Client: The target is a Cupin type-2 domain-containing protein from Bacillota: METFQLADKMVFSDKSLTKKIIYSDNSILVFVLNFKPGQVLPPHTHPGMVTIVQILQGTAIFTVDGKDTQLTSGQGLICQEKEMLSLQNSGDEDLSLYVTLSPGPENKIFAEEI

The starting antibody Fv, numbered sequentially along each chain, is: VH: QVQLVQSGAEVKKPGASVKVSCKASGYNFTSSNIHWVRQAPGQGLEWIGKIDHKNDNTHFNQKFEDRATLTVDRSTSTVYMELSSLRSEDTAVYYCAKVGLFGLAYWGQGTTVTVSS VL: DIQMTQSPSSLSASVGDRVTITCRTSGNIYIDLAWYQQKPGKAPKLLIYNAAYLQDAVPSRFSGSGSGTDYTLTISSLQPEDFATYYCQHYLEYPFTFGGGTKVEIK

Backbone model:
């Protein structure tokens, strides 16, 4: 059994978004993404994986295959492997996301901290 | 500022080994992998492998798997690449590099390794 | 392993020309592709990541496009400082591989 504290993973930087890993193995990857106002995650896909995103705090505009959706704390989305995902912290407050990818990526670049 | 500073040039004979260092600074060393890439004179870029400094996990290009060793000294924030059983075709500039958001955004200055009889 | 086929291997162009370099992959890499510029005696410099996104401080005359297996780097108006060799590289899965390079020479 392993425990973790979200506060330890909610680390922000003026230089870029941050990614802090909670758990990673062949079956699953879980991490927190943190965005100061105006920071963005550029468009990308998650080949071979389903992505689940939950908003821990703040407000984000998600773009999935060109369609914008605004989500805030307590909401989430599910992104399929071929869907093109990007997001932006469009608010004035810090944004934190709880992200789950399953299965775990074969290429571990997704599991590198930022 | 992220910086990767490599050790100096090496001249080696065939059959010897070489160990190149890459000292990292300006970021949380425990949070990222170091990748190694080489470039023979007049040739393109060739990925050698990477090491996860947190747990020492490595992945190599199969071409180098039997001869390359990557190690980490966490106390000095330094990664080492050792290539054994050197041949003349191992003459190259060896780079360490770090992924930014995506892609290899930060590069060491390169270390020239010359293998000659 | 995913092979990267880059063309042309070299080209000559004049200042102000539009230059196009292509990269074709042996398998679908979605958009997990970077472009690098390398000048003689220097380390490669990341220009573009995720096929189309400019790295910080890269001039806007550089652009990238493509998805799947076909990718393009474009320099909209070639400048004297753009004399260099350009490489594509995928990072979908290990091993990472690079294209063979395109040497851009200024006439």
């Amino acid at each position: 059994m392993e425990t973790f504290q979200l506060a330890d993973k909610m680390v922000f930087s003026d230089k870029s978004l941050t990614k802090k890993i909670i758990y990673s193995d062949n079956s699953i990857l879980v991490f927190v993404l943190n965005f100061k106002p105006g920071q963005v995650l550029p468009p990308h896909t998650h080949p071979g994986m389903v992505t689940i995103v939950q908003i821990l705090q703040g407000t984000a505009i998600f773009t999935v295959d060109g369609k914008d959706t605004q989500l805030t704390s307590g909401q989430g989305l599910i992104c399929q492997e071929k869907e093109m995902l990007s997001l932006q912290n469009s608010g004035d407050e810090d944004l934190s996301l709880y992200v789950t990818l399953s299965p775990g990526p074969e290429n571990k670049i997704f599991a590198e901290e930022i | 500022q992220v910086q990767l500073v490599q050790s100096g040039a090496e001249v080696k004979k065939p059959g010897a080994s070489v160990k190149v260092s890459c000292k990292a600074s300006g970021y949380n060393f425990t949070s990222s992998n170091i990748h190694w890439v080489r470039q023979a004179p007049g040739q393109g870029l060739e990925w050698i492998g990477k090491i996860d400094h947190k747990n020492d996990n490595t992945h190599f290009n199969q071409k180098f798997e039997d001869r390359a060793t990557l190690t980490v000294d966490r106390s000095t924030s330094t990664v080492y690449m050792e290539l054994s059983s050197l041949r003349s075709e191992d003459t190259a500039v060896y780079y360490c590099a770090k992924v930014g958001l995506f892609g290899l955004a930060y590069w060491g200055q390169g270390t020239t390794v010359t293998v000659s009889s | 392993d995913i092979q990267m086929t880059q063309s042309p291997s070299s080209l000559s162009a004049s200042v102000g020309d539009r230059v196009t370099i292509t990269c074709r992959t042996s398998g679908n890499i979605y958009i997990d592709l970077a472009w690098y510029q390398q000048k003689p005696g220097k380390a490669p410099k990341l220009l573009i990541y995720n096929a189309a996104y400019l790295q910080d401080a890269v001039p806007s005359r550089f652009s990238g496009s493509g998805s799947g297996t076909d990718y393009t780097l474009t320099i909209s108006s070639l400048q004297p400082e753009d004399f260099a060799t350009y490489y594509c590289q995928h990072y979908l899965e290990y091993p990472f591989t690079f294209g063979g390079g395109t040497k851009v020479e200024i006439k």

Consultant: All structures and binding effects here are computed predictions, not measurements.

Client: The first trial is heavy V99K, in CDR-H3, where the valine packs against target Ile109. How does lysine fare?

Consultant: It ranks lower than the starting design, which remains the parent sequence. The complex cannot be modelled reliably, but a long, charged side chain is probably a poor partner for the isoleucine's nonpolar surface.

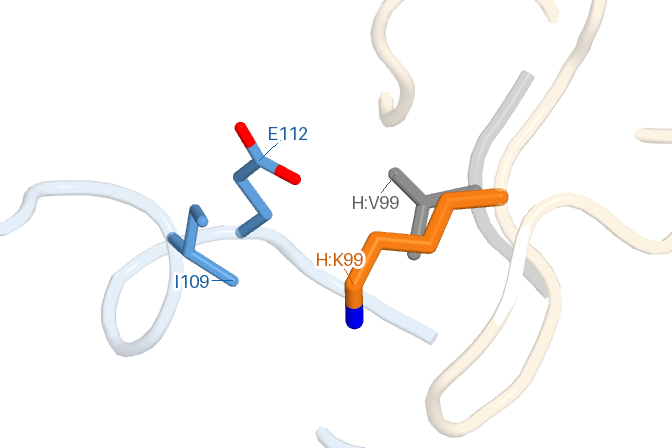
Heavy V99K near target Ile109 and Glu112, with the old side chain gray, the new one orange and target residues blue. The close-ups each come from a single predicted structure, whose polar contacts are dashed; only those that persist from model to model count as bonds in the text.

Client: Light Phe96, in CDR-L3, also touches target Ile109. What about F96Y?

Consultant: That swap is expected to reduce affinity, so phenylalanine stays. No dependable pose emerges. Tyrosine adds only a hydroxyl, which may be crowded here or buried without a hydrogen-bond partner.

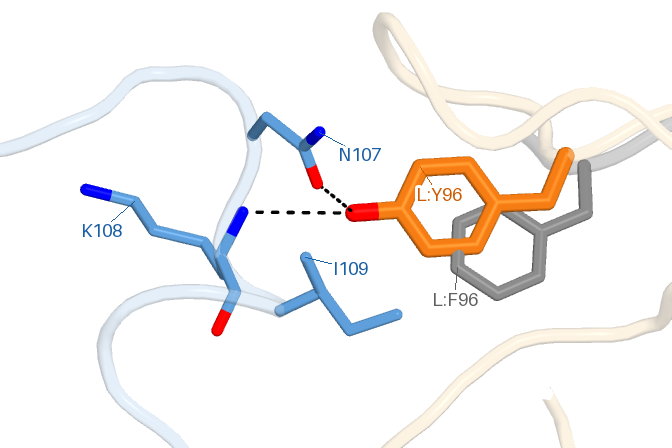
Light F96Y with target Asn107, Lys108 and Ile109.

Client: And light Y49F? That framework tyrosine rests on target Pro42.

Consultant: This is a better predicted binder and becomes the parent sequence. Phe49 still rests on the proline, so the ring appears sufficient for that contact. Shedding the hydroxyl may make the site cheaper to bury, though the contacts themselves don't explain the gain.

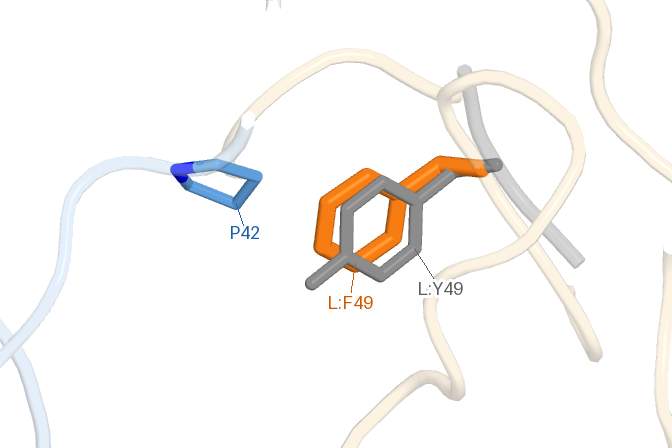
Light Y49F beside target Pro42.

Client: Heavy Leu101, in CDR-H3, lies against target Leu17, Pro42 and Ile114. What does L101N do?

Consultant: The variant ranks lower and is dropped. Its placement on the target is uncertain. Asparagine is close to leucine in size, but its amide probably gains little from three nonpolar neighbors in return for leaving water.

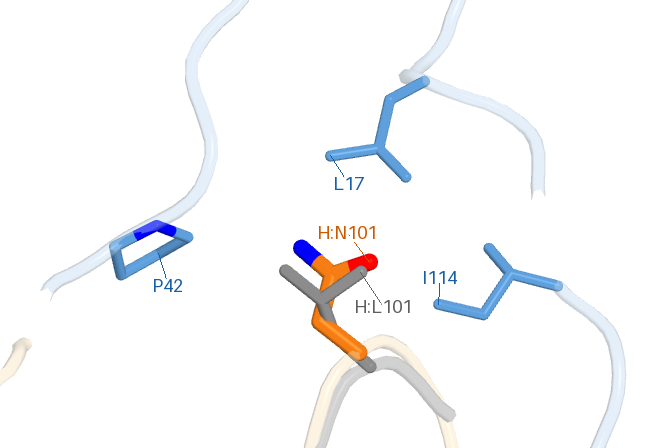
Heavy L101N among target Leu17, Pro42 and Ile114.

Client: How about light L92K, in CDR-L3, where the leucine contacts target Pro47?

Consultant: Predicted affinity falls sharply, and the leucine is kept. There is no trustworthy structure to inspect, but I suspect that a flexible, charged lysine covers the proline ring less well than a branched hydrocarbon does.

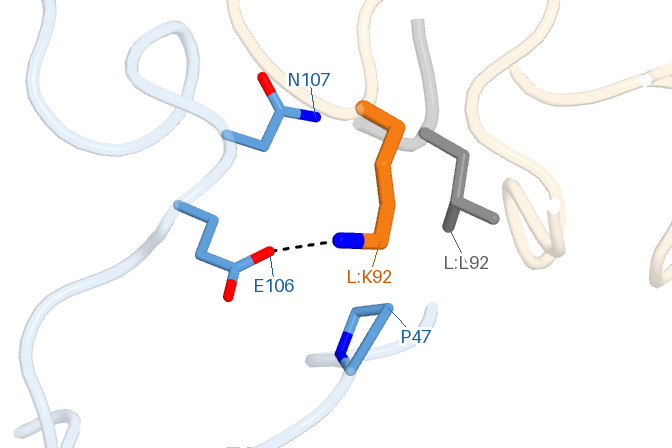
Light L92K with target Pro47, Glu106 and Asn107.

Client: Now heavy F102H/light Y30I. Heavy Phe102, in CDR-H3, packs against target Leu41, Pro42 and His44, while light Tyr30, in CDR-L1, meets target Pro47.

Consultant: Together they make a much poorer predicted binder, with no settled pose, and neither is kept. Histidine is smaller and more polar than phenylalanine, and isoleucine lacks a flat face to lay on proline. Either change could be responsible, or both.

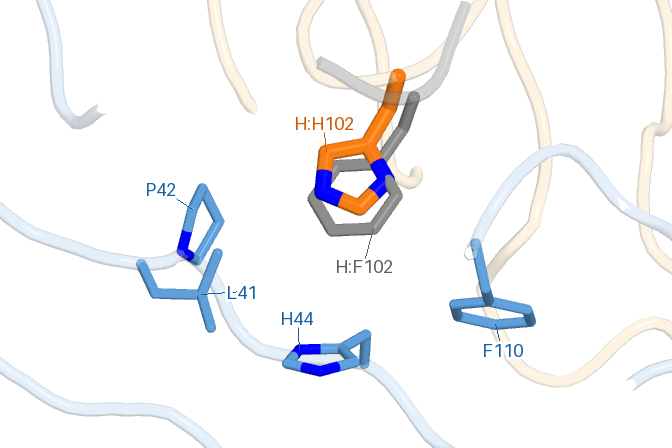
Heavy F102H, with the variant laid onto the earlier design's pose, near target Leu41, Pro42, His44 and Phe110.

Client: Light Tyr94, in CDR-L3, only grazes target Glu106, Lys108 and Ile109. What happens with Y94H?

Consultant: The ranking is essentially unchanged, so the parent sequence stands. His94 packs against target Asn107. Elsewhere, heavy Ser31 gains contact with target Glu113, heavy Phe102 trades target Pro42 for Phe110, and heavy Asn33 loses a hydrogen bond to target Glu112. These shifts may cancel, and another aromatic ring seems tolerable here.

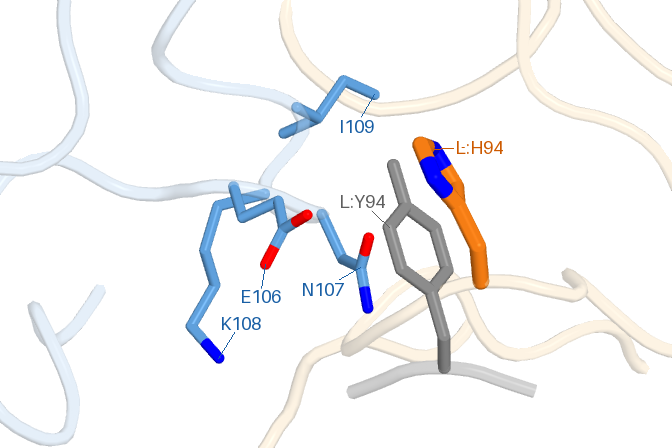
Light Y94H with target Glu106, Asn107, Lys108 and Ile109.

Client: What of heavy T30H/F102H? Thr30, in CDR-H1, hydrogen-bonds to target Glu113, and Phe102 sits against target Leu41, Pro42 and His44.

Consultant: This pair ranks far lower and is discarded. Its binding geometry is unresolved. Both pairs containing F102H fare badly, which casts suspicion on that swap, but it is never tested alone, and disturbing the threonine's hydrogen bond could also matter.

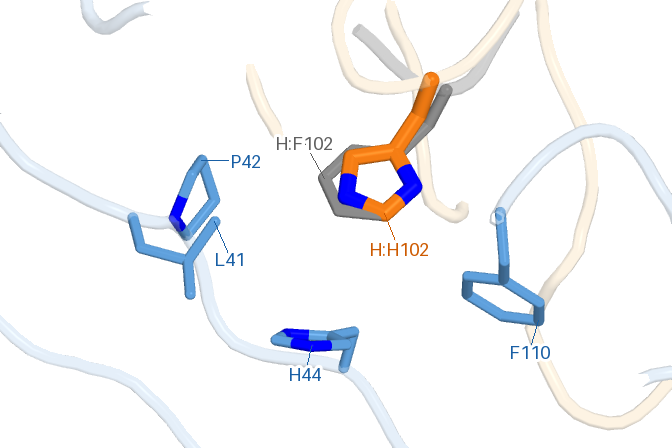
Heavy F102H near target Leu41, Pro42, His44 and Phe110.

Client: Heavy Asn33, in CDR-H1, touches target Glu112 and hydrogen-bonds to it. How does N33D compare?

Consultant: It comes out about level, and asparagine stays. Asp33 still touches the glutamate and bonds to it through the backbone, but brings two negative charges close together. Meanwhile, heavy Ser32 gains a hydrogen bond to target Glu112, and heavy Ser31 a backbone bond with target Glu113. Those additions may offset the repulsion.

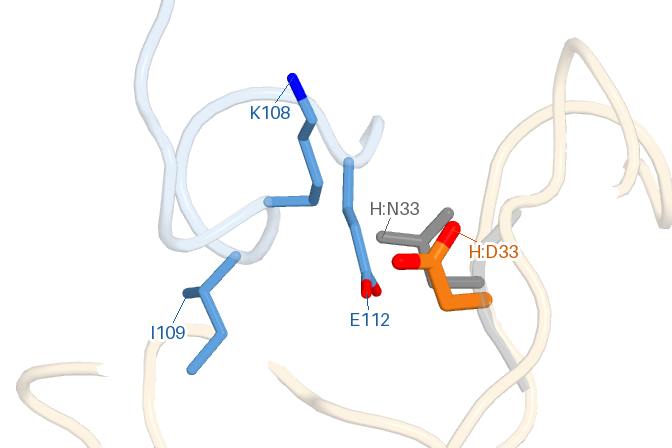
Heavy N33D with target Lys108, Ile109 and Glu112.

Client: And heavy G100R? This CDR-H3 glycine just brushes target Ile114.

Consultant: Arginine is expected to reduce affinity and is not adopted. The prediction leaves the arrangement in doubt. There may be too little room for a large side chain, or the loop may need a backbone shape that glycine adopts most easily.

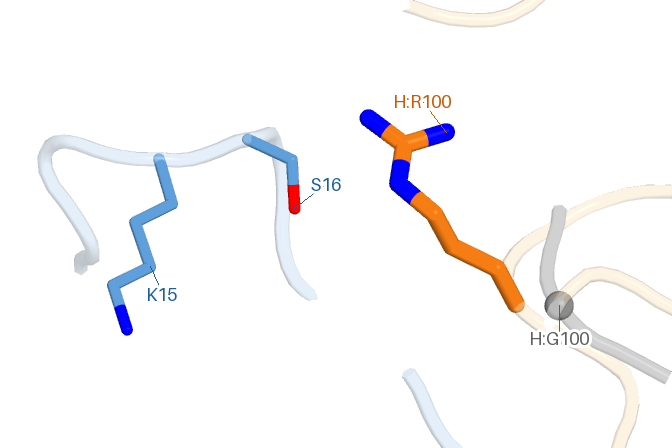
Heavy G100R near target Lys15 and Ser16.

Client: Heavy Asn57, in CDR-H2, has no consistent contact with the target. What does N57E bring?

Consultant: It is expected to enhance affinity greatly, and joins light Y49F in the parent sequence. Glu57 forms a salt bridge with target Lys108, plausibly because it supplies both reach and an opposite charge. Heavy Ser31 and Ser32 also gain hydrogen bonds to target Glu113 and Glu112, respectively, while some packing is lost, including at target Pro42 and Pro43. The bridge may therefore be only part of the reason.

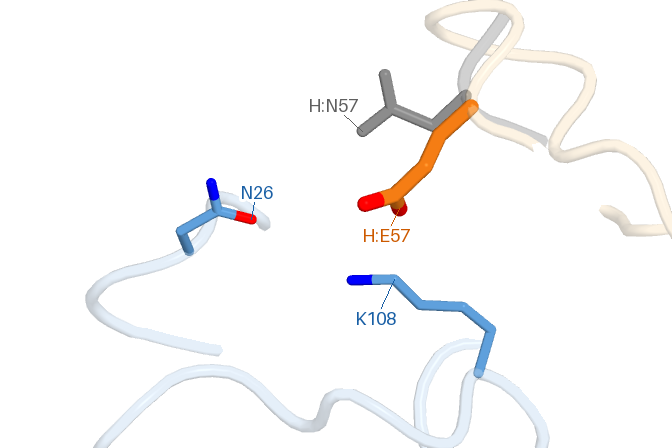
Heavy N57E with target Asn26 and Lys108.

Client: In this parent sequence, light Tyr94 packs against target Asn107 and hydrogen-bonds to the backbone of target Lys108. How does Y94E do?

Consultant: It ranks far lower, so tyrosine remains. Glu94 scarcely reaches the asparagine, and the bond to the lysine's backbone is gone. At target Glu112, heavy His35 gains a hydrogen bond, but heavy Lys98 loses its salt bridge and heavy Asn33 its backbone bond. The ring may help seat this whole target segment.

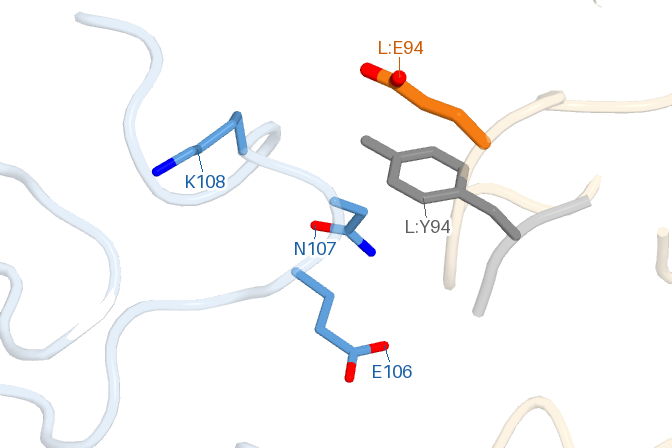
Light Y94E with target Glu106, Asn107 and Lys108.

Client: Heavy Asn28, in CDR-H1, hydrogen-bonds to target Glu113. What is the prediction for N28I?

Consultant: A much poorer predicted binder results, and the swap is dropped. Ile28 makes only glancing contact with target Lys20, and the salt bridge from heavy Lys98 to target Glu112 disappears, despite some extra packing elsewhere. Isoleucine's side chain cannot donate a hydrogen bond, which probably loosens the hold on the target's acidic tail.

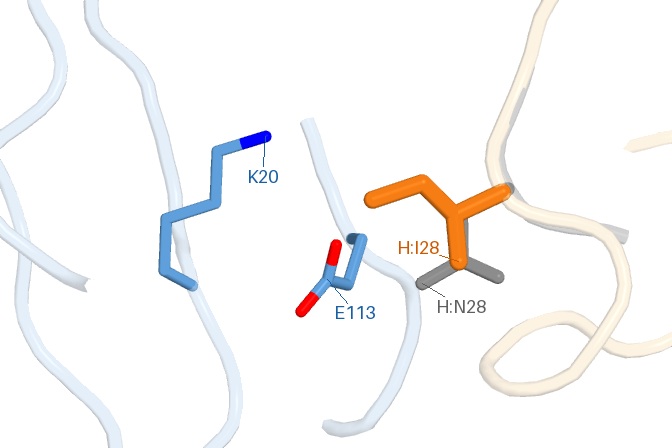
Heavy N28I with target Lys20 and Glu113.

Client: What about light Y94V, replacing the tyrosine that contacts target Asn107 and the backbone of Lys108?

Consultant: Predicted affinity drops steeply, and the parent sequence is unchanged. Val94 hardly meets the asparagine, and the contacts around target Glu112 shift just as with Y94E. Since valine is neutral, charge alone is unlikely to explain both losses. Histidine is tolerated, albeit in an earlier parent sequence, so a flat ring may be what matters.

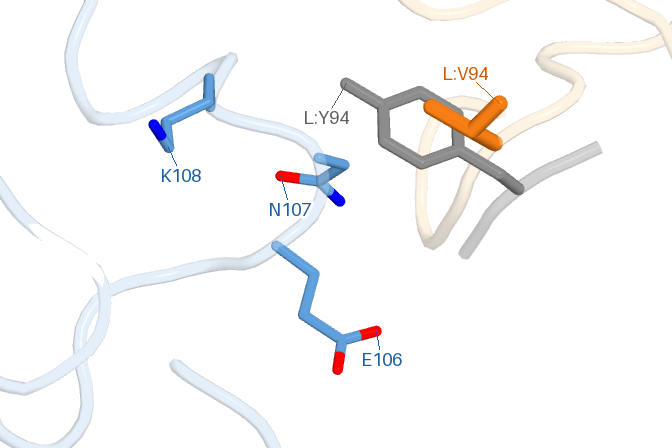
Light Y94V with target Glu106, Asn107 and Lys108.

Client: Next is heavy I34M/F102W. Ile34, in CDR-H1, makes no lasting target contact, and Phe102 now touches target Leu41 and His44.

Consultant: The pair ranks higher, and both swaps enter the parent sequence. Trp102 spans target Leu41, Pro42, His44 and Ile109, and heavy Leu101 picks up target Ile114. The broader ring plausibly fills this largely nonpolar site more fully. Met34 stays off the target but could influence loop shape, so neither swap can take sole credit.

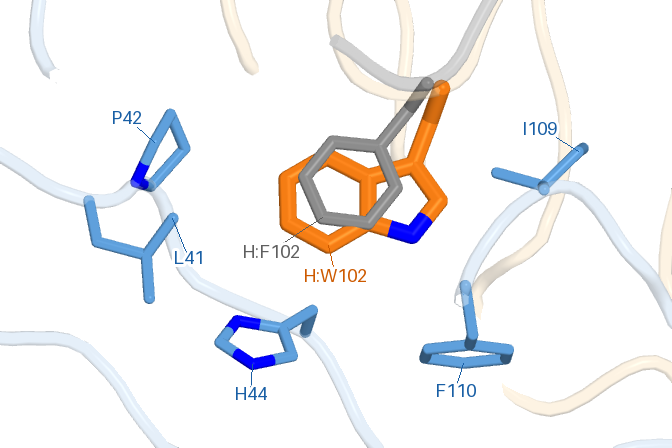
Heavy F102W with target Leu41, Pro42, His44, Ile109 and Phe110.

Client: Heavy Lys98, in CDR-H3, forms a salt bridge with target Glu112. How does K98S fare?

Consultant: It is expected to reduce affinity greatly, so lysine is retained. No convincing pose is found. Short, neutral serine cannot make that bridge, which likely leaves the glutamate without an important partner.

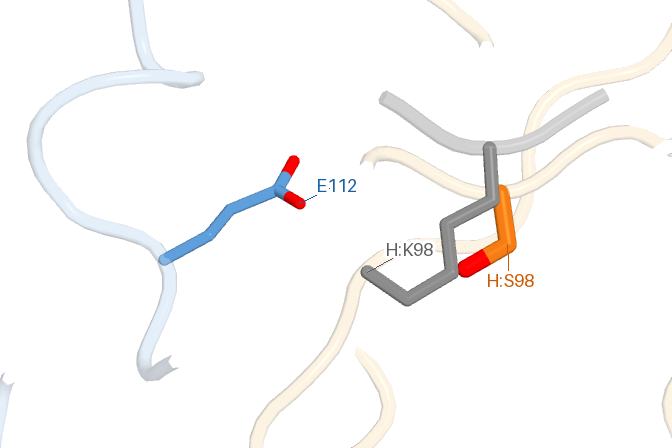
Heavy K98S beside target Glu112.

Client: Which design is best overall?

Consultant: The one carrying light Y49F and heavy I34M/N57E/F102W. It ranks far higher than the start, and its interface is modelled with confidence.

Its sequence is: VH: QVQLVQSGAEVKKPGASVKVSCKASGYNFTSSNMHWVRQAPGQGLEWIGKIDHKNDETHFNQKFEDRATLTVDRSTSTVYMELSSLRSEDTAVYYCAKVGLWGLAYWGQGTTVTVSS VL: DIQMTQSPSSLSASVGDRVTITCRTSGNIYIDLAWYQQKPGKAPKLLIFNAAYLQDAVPSRFSGSGSGTDYTLTISSLQPEDFATYYCQHYLEYPFTFGGGTKVEIK

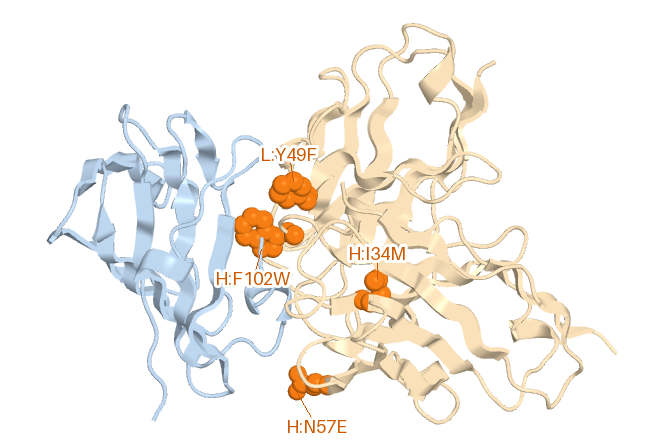
The whole final complex, with the target pale blue, the binder pale orange and side chains that differ from the start as orange spheres.

Client: So what does this target want from a binder?

Consultant: The predictions favor nonpolar cover for its prolines and for Ile109. Heavy Leu101, heavy Trp102, light Phe49 and light Tyr53 gather around target Pro42, though the tryptophan's benefit is seen only alongside heavy Met34. Heavy Val99, light Tyr91 and light Phe96 meet target Ile109, while light Tyr30 and Leu92 cover target Pro47.

The acidic tail favors hydrogen-bond donors and a positive charge: heavy Lys98, Ser32 and Asn33 for target Glu112, and heavy Asn28 and the Ser31 backbone for target Glu113. Near target Asn107 and Lys108, the preference is for an aromatic ring at light 94. Glutamate at heavy 57 is also favored, although its bridge to target Lys108 is not among the final design's predicted contacts.

The predictions argue against charge or added polarity at heavy 99, heavy 101, light 92 and light 96, and against a bulky arginine in place of heavy Gly100. They also disfavor giving up the ring at light 94, or the polar side chains at heavy 28 and 98 that hold the tail.